Biochemist: How does the starting minibinder sit on its target, fungal H/ACA ribonucleoprotein complex subunit 2?

Target: MGKEESKEYDKETLSMLSPISSPLAPPKLKKKLLKLIKKAAKEKMIRRGVKEVVKAIRKEQKGVVVIGGDISPLDVIAHLPVLCEDANIPYVYVPSRVELGEAALSKRPTSVILVVEKKGSEYSESLEECSGLMKKL

Starting binder: GKTLKDLSADEIIRRFQELLRERGFGAKYEEIEREASGNRDMVRRYMEEIRSLWRDFKEEVARQ

The predicted pose of the binder on its target:
């Protein structure tokens, strides 16, 4: 048996996605990203929500951006992919805002999270690994 | 000229969302949703149009 690169999401999960939620993190990468988010949240190094993420990017904070793929309406978040591309910040979608919120230690679903880069943090190796995998998508 | 760094986050979000609405991107998105998931050509063209609009927005800011 060869190594399995990723498991696929089920049809119900895929049906809830915005058609523009690309690139979508494969399940294995999603798992890594959720762990990364939780670690960074414990060190208070995440930004959550559209306004905070845009503000952080304007201030040239670096890291990775993770967007909920079940977001509607589109016009609320359509600027995030182009802003990230313009700023050379890796970004990716995951299927569920609920999972993002839980990873961020939040009581509410969360539409977008920036994990801010911090040298010497407990999550710095995980951030580098996730960033590399995101760039390959 | 000005850059996006001279605008607040709220102003960037508001102005670009207004441009998207004015250019009918909400209606275009609804069409994509109706056509079925997986129509990659429609999604690709839609995102290319958004990227083009973003460039126009940046140029407009630079001319202010």

Structural biologist: Every structure and binding effect we discuss is computed, not measured in a laboratory. In the binder's first helix, Ala9, Asp10, Ile13 and Phe16 cover target Val50, Lys51, Val54, Lys55 and His79, while the preceding loop's backbone hydrogen-bonds to target Arg58. The second helix meets target Pro19, Ile20 and Leu74, and the third runs from there to target Val82, Glu85 and Asp86.

Biochemist: What does the replacement L20M do in the binder's first helix?

Structural biologist: Leu20 only grazes target Ala78, and the change is predicted to be neutral. Methionine rests more fully against Ala78 without evident benefit, so the starting design remains the parent sequence.

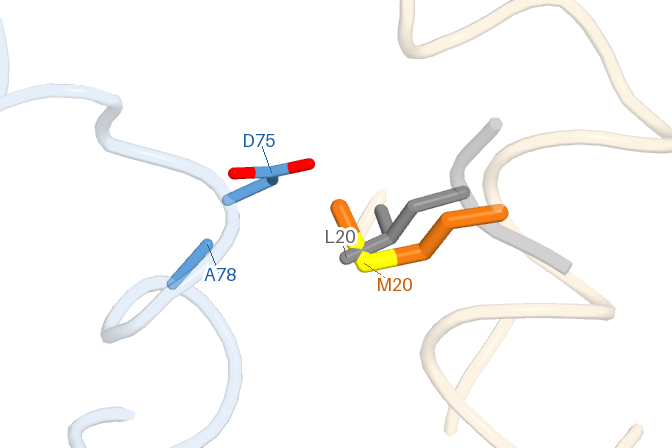
L20M near target Asp75 and Ala78, with the old side chain gray, the new one orange and target residues blue. Dashes in these pictures mark polar contacts in a single prediction; the description keeps to bonds found in a majority of the models.

Biochemist: And I13F, in the same helix?

Structural biologist: Ile13 nestles among target Val50, Lys51, Val54 and His79. This candidate is predicted to bind far more weakly. Phenylalanine keeps only His79, suggesting that its ring cannot fit where the branched chain does.

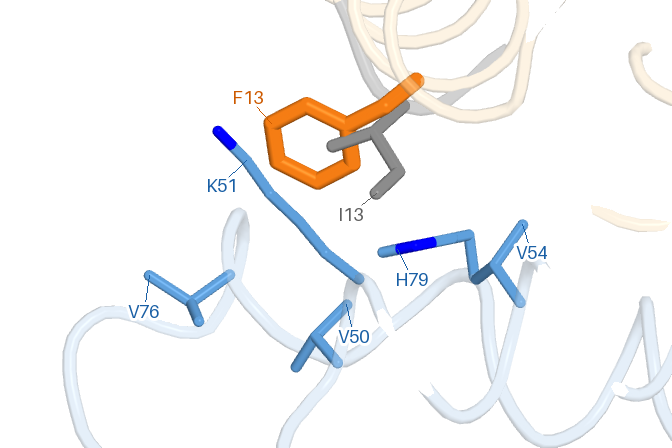
I13F with target Val50, Lys51, Val54, Val76 and His79.

Biochemist: What about F16Y, one turn along?

Structural biologist: Phe16 leans on target His79, and the replacement is predicted to weaken binding. Tyrosine touches target Ala78 as well as His79, so the cost may lie in partly burying its hydroxyl.

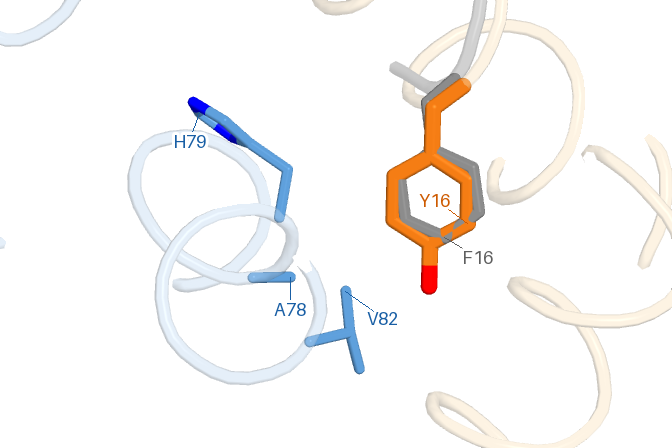
F16Y with target Ala78, His79 and Val82.

Biochemist: How does I50L fare in the third helix?

Structural biologist: Ile50 scarcely reaches target Ala78 and Val82. Leucine is predicted to strengthen binding and enters the parent sequence. It settles against both, probably because its branching suits that nonpolar patch, although the binder gives up some contact with target Pro19, Ile20 and Asp86.

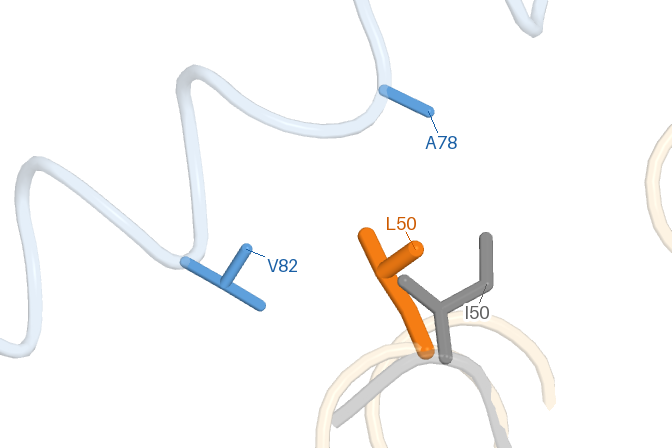
I50L with target Ala78 and Val82.

Biochemist: What happens with K5I/I13M?

Structural biologist: Lys5, in the leading loop, forms a salt bridge with target Glu60 and a backbone hydrogen bond to target Arg58; Ile13 sits among target Val50, Lys51, Val54 and His79. By the model, this candidate is much less likely to bind. It cannot be placed reliably on the target, and either replacement could be responsible.

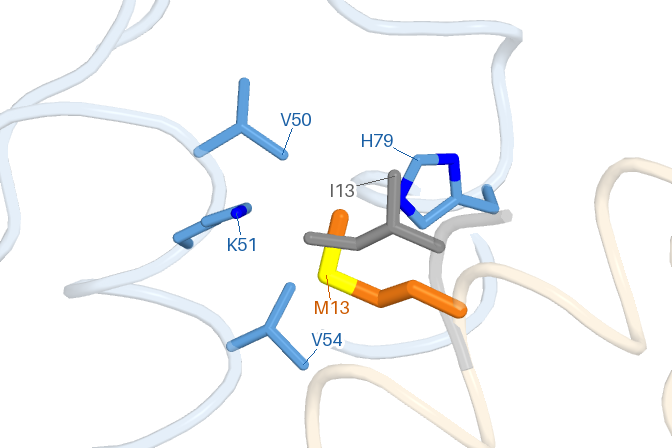
I13M with target Val50, Lys51, Val54 and His79.

Biochemist: And S37R, in the second helix?

Structural biologist: Ser37 just brushes target Pro19. Arginine is predicted to be neutral and is not kept. It touches target Ser15 and hydrogen-bonds to the backbone of target Leu14, Ser15 and Leu17. Perhaps immobilizing and desolvating a long side chain cancels the gain.

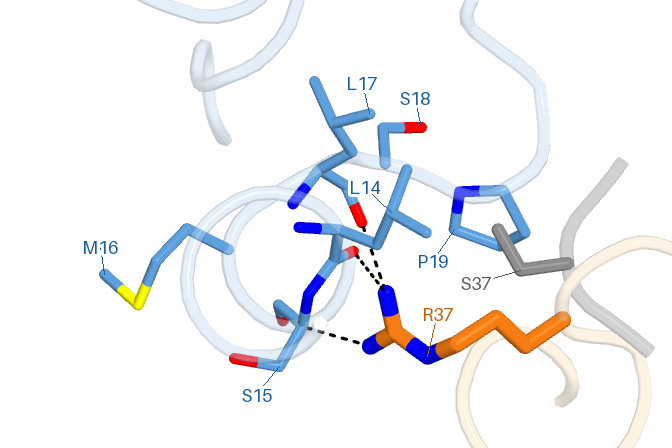
S37R beside the target stretch from Leu14 to Pro19.

Biochemist: What does A9Q do in the first helix?

Structural biologist: Ala9 lies against target Val54 and Lys55. The replacement is predicted to be strongly deleterious. Glutamine keeps both and adds target Lys51, but may crowd a close approach between the helices.

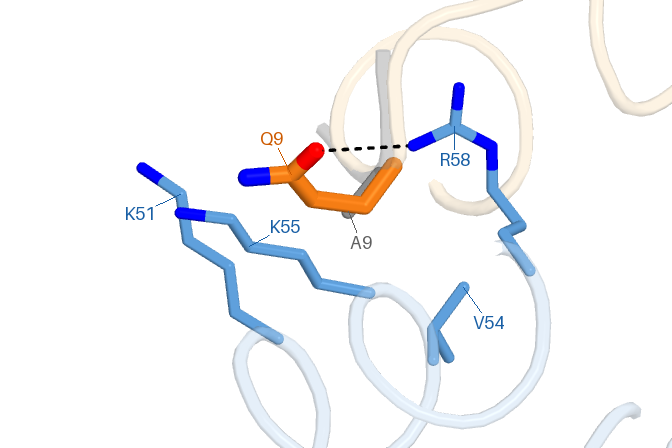
A9Q with target Lys51, Val54, Lys55 and Arg58.

Biochemist: And A9F?

Structural biologist: Replacing that same methyl beside target Val54 and Lys55 with a ring is predicted to weaken binding greatly. No dependable bound arrangement emerges. Since polar and nonpolar replacements both suffer, size is the likely problem.

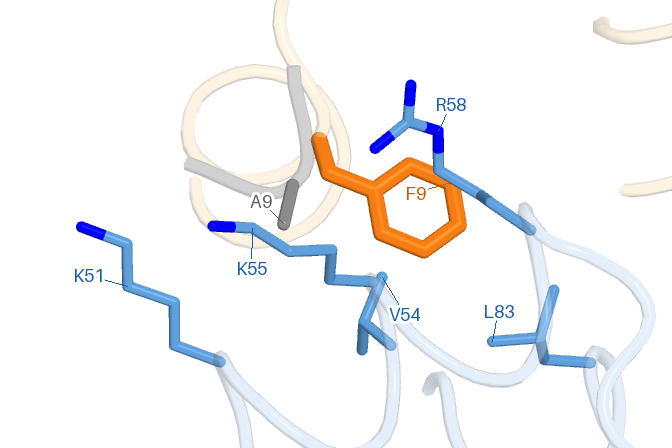
A9F laid onto the parent sequence's pose, with target Lys51, Val54, Lys55, Arg58 and Leu83.

Biochemist: How about F16L?

Structural biologist: This removes the ring resting on target His79, and the candidate is predicted to bind much more weakly. Leucine still touches His79, but binder Gln17, Met47 and Leu50 lose contacts with target Asp75, Pro81 and Ala78, respectively. Taken with tyrosine, this suggests that a plain aromatic ring seats the surrounding interface.

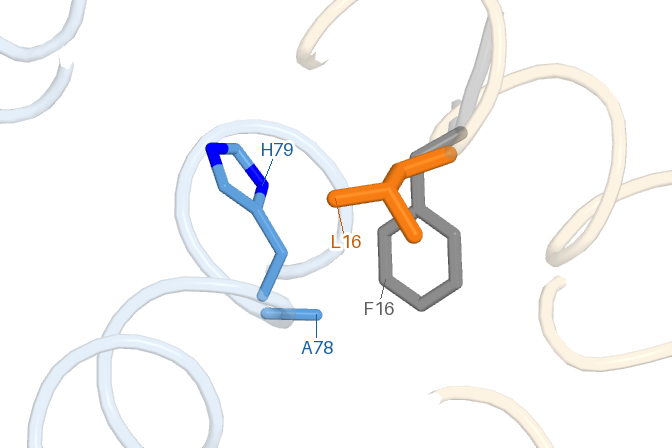
F16L with target Ala78 and His79.

Biochemist: What does L20N do?

Structural biologist: In the current parent sequence, Leu20 lies against target Asp75. Asparagine is predicted to be harmful. It makes no lasting target contact; since methionine is tolerated, the position seems to need a sizeable nonpolar side chain.

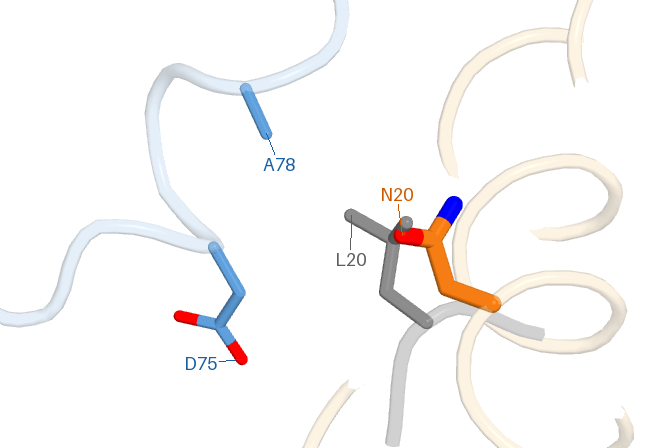
L20N with target Asp75 and Ala78.

Biochemist: And R21L, next door?

Structural biologist: Arg21 forms a salt bridge with target Asp75. Leucine is predicted to be harmless, though it is not adopted. It has no consistent target partner, but binder Tyr29 gains contact with target Ile20, Pro73 and Leu74, possibly offsetting the bridge and other lost contacts.

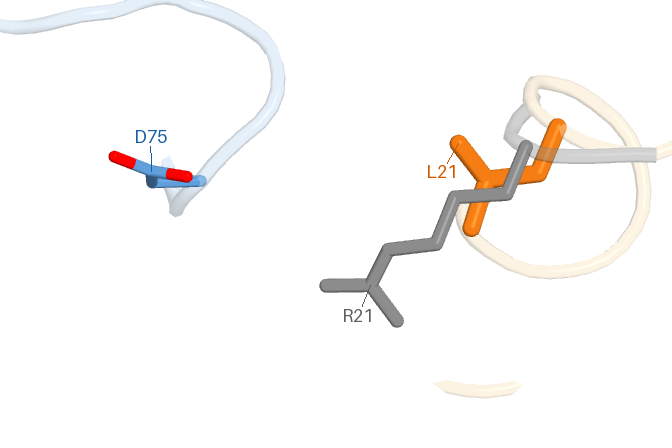
R21L with target Asp75.

Biochemist: What about G26H/I32L, in the second helix?

Structural biologist: Gly26 makes no regular contact with the target, while Ile32 touches target Pro19. The pair is predicted to be beneficial, and both join I50L in the parent sequence. Neither new residue holds a contact in this candidate, but binder Tyr29 and Met42 now meet target Ile20, and binder Lys58 meets target Asp86. The effect may be indirect, and neither replacement can be credited alone.

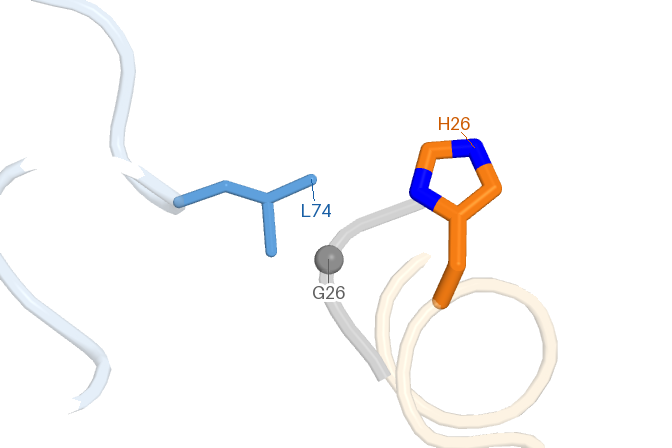
G26H with target Leu74.

Biochemist: How does L4Q/E33P fare?

Structural biologist: Leu4, in the leading loop, skims target Arg58 and Asp86, and Glu33, in the second helix, skims target Pro19. The model makes this candidate less likely to bind. Neither new residue engages the target, and salt bridges to target Glu60 and Lys51 disappear, despite new contacts at target Leu74. Proline may distort the helix, or glutamine unsettle the loop.

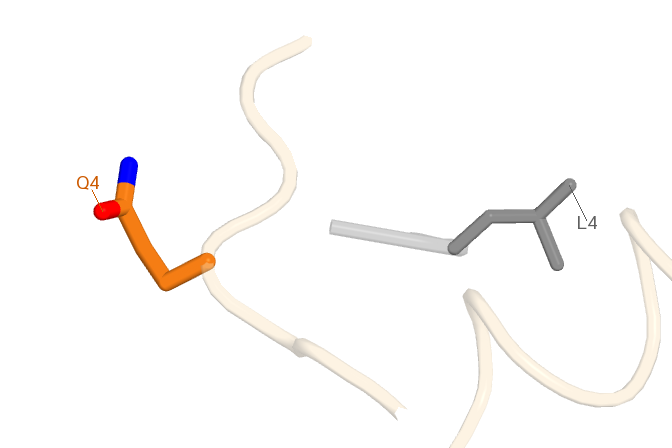
L4Q with the old binder laid onto the new pose and no target residue close enough to draw.

Biochemist: And Y46F, in the third helix?

Structural biologist: Tyr46 rests on target Ile20. This candidate is predicted to bind more tightly and becomes the parent sequence. Phenylalanine touches both target Ile20 and Leu74, a greasy surface that probably prefers a ring without a hydroxyl. Binder Ile13 and Phe16 also gain contacts, while Met42 and Val43 lose some.

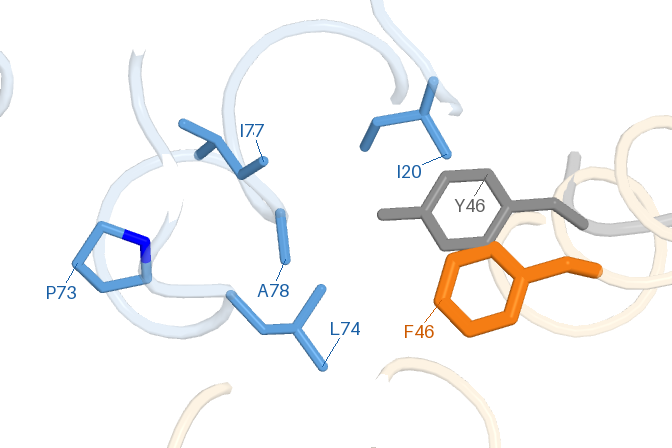
Y46F with target Ile20, Pro73, Leu74, Ile77 and Ala78.

Biochemist: What happens with K5R/K58I?

Structural biologist: Binder Lys5 pairs with target Glu60, and binder Lys58, in the third helix, with target Asp86. The combination is predicted to be neutral and is not kept. Arginine preserves the Glu60 bridge and the backbone bond to target Arg58. Isoleucine hardly reaches Asp86, and binder Trp54 loses its hydrogen bond there. Those links may matter little, unless the replacements offset each other.

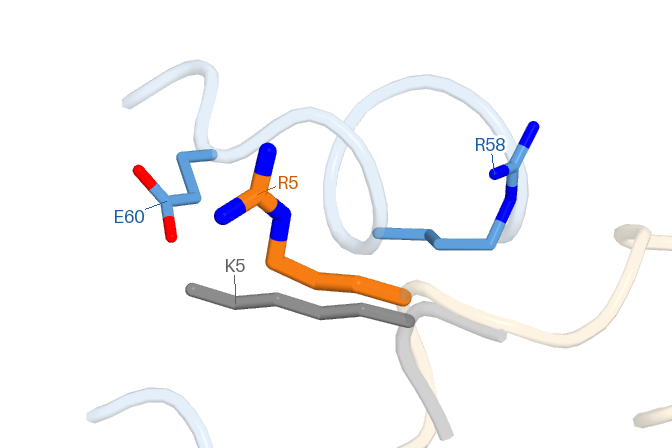
K5R with target Arg58 and Glu60.

Biochemist: And L20I?

Structural biologist: Leu20 now sits against target Ala78. Isoleucine is predicted to be harmless but no help, so leucine stays. The contact shifts to target Leu74, consistent with a position that accepts several nonpolar shapes.

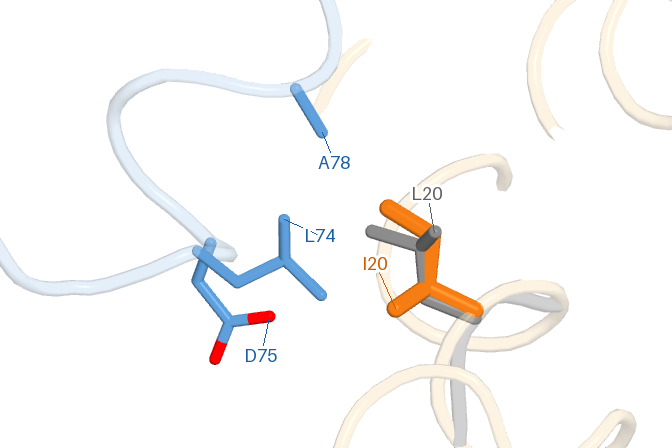
L20I with target Leu74, Asp75 and Ala78.

Biochemist: Which design comes out best overall?

Structural biologist: The one carrying G26H/I32L/Y46F/I50L, which the model finds far more likely to bind than the start. In its confidently predicted interface, binder His26 touches target Leu74 and hydrogen-bonds to target Asp75, and binder Leu32 reaches target Pro19.

Final binder: GKTLKDLSADEIIRRFQELLRERGFHAKYEELEREASGNRDMVRRFMEELRSLWRDFKEEVARQ

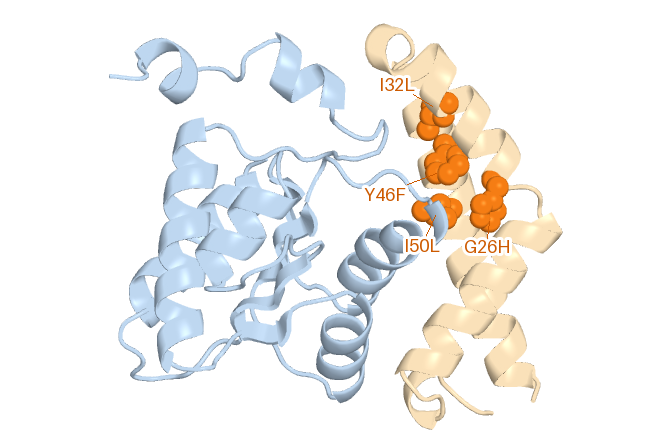
The whole final complex, with the target pale blue, the binder pale orange and side chains that differ from the start as orange spheres.

Biochemist: So what does this target want from a binder?

Structural biologist: The predictions favor closely fitted nonpolar side chains. On the binder's first helix, that means a small Ala9 against target Val54 and Lys55, a branched Ile13 between target Val54 and His79, and a plain Phe16 ring on His79. On the third, they favor Phe46 over target Ile20 and Leu74, and Leu50 over target Ala78 and Val82. Binder position 20 accepts leucine, methionine or isoleucine, and His26 and Leu32 are supported only as a pair.

Salt bridges surround this core, though those to target Asp75 and Asp86 appear dispensable. The predictions argue against bulk at binder position 9, a ring at 13, tyrosine or leucine at 16, and a short polar residue at 20. Extra contacts alone do not ensure tighter predicted binding.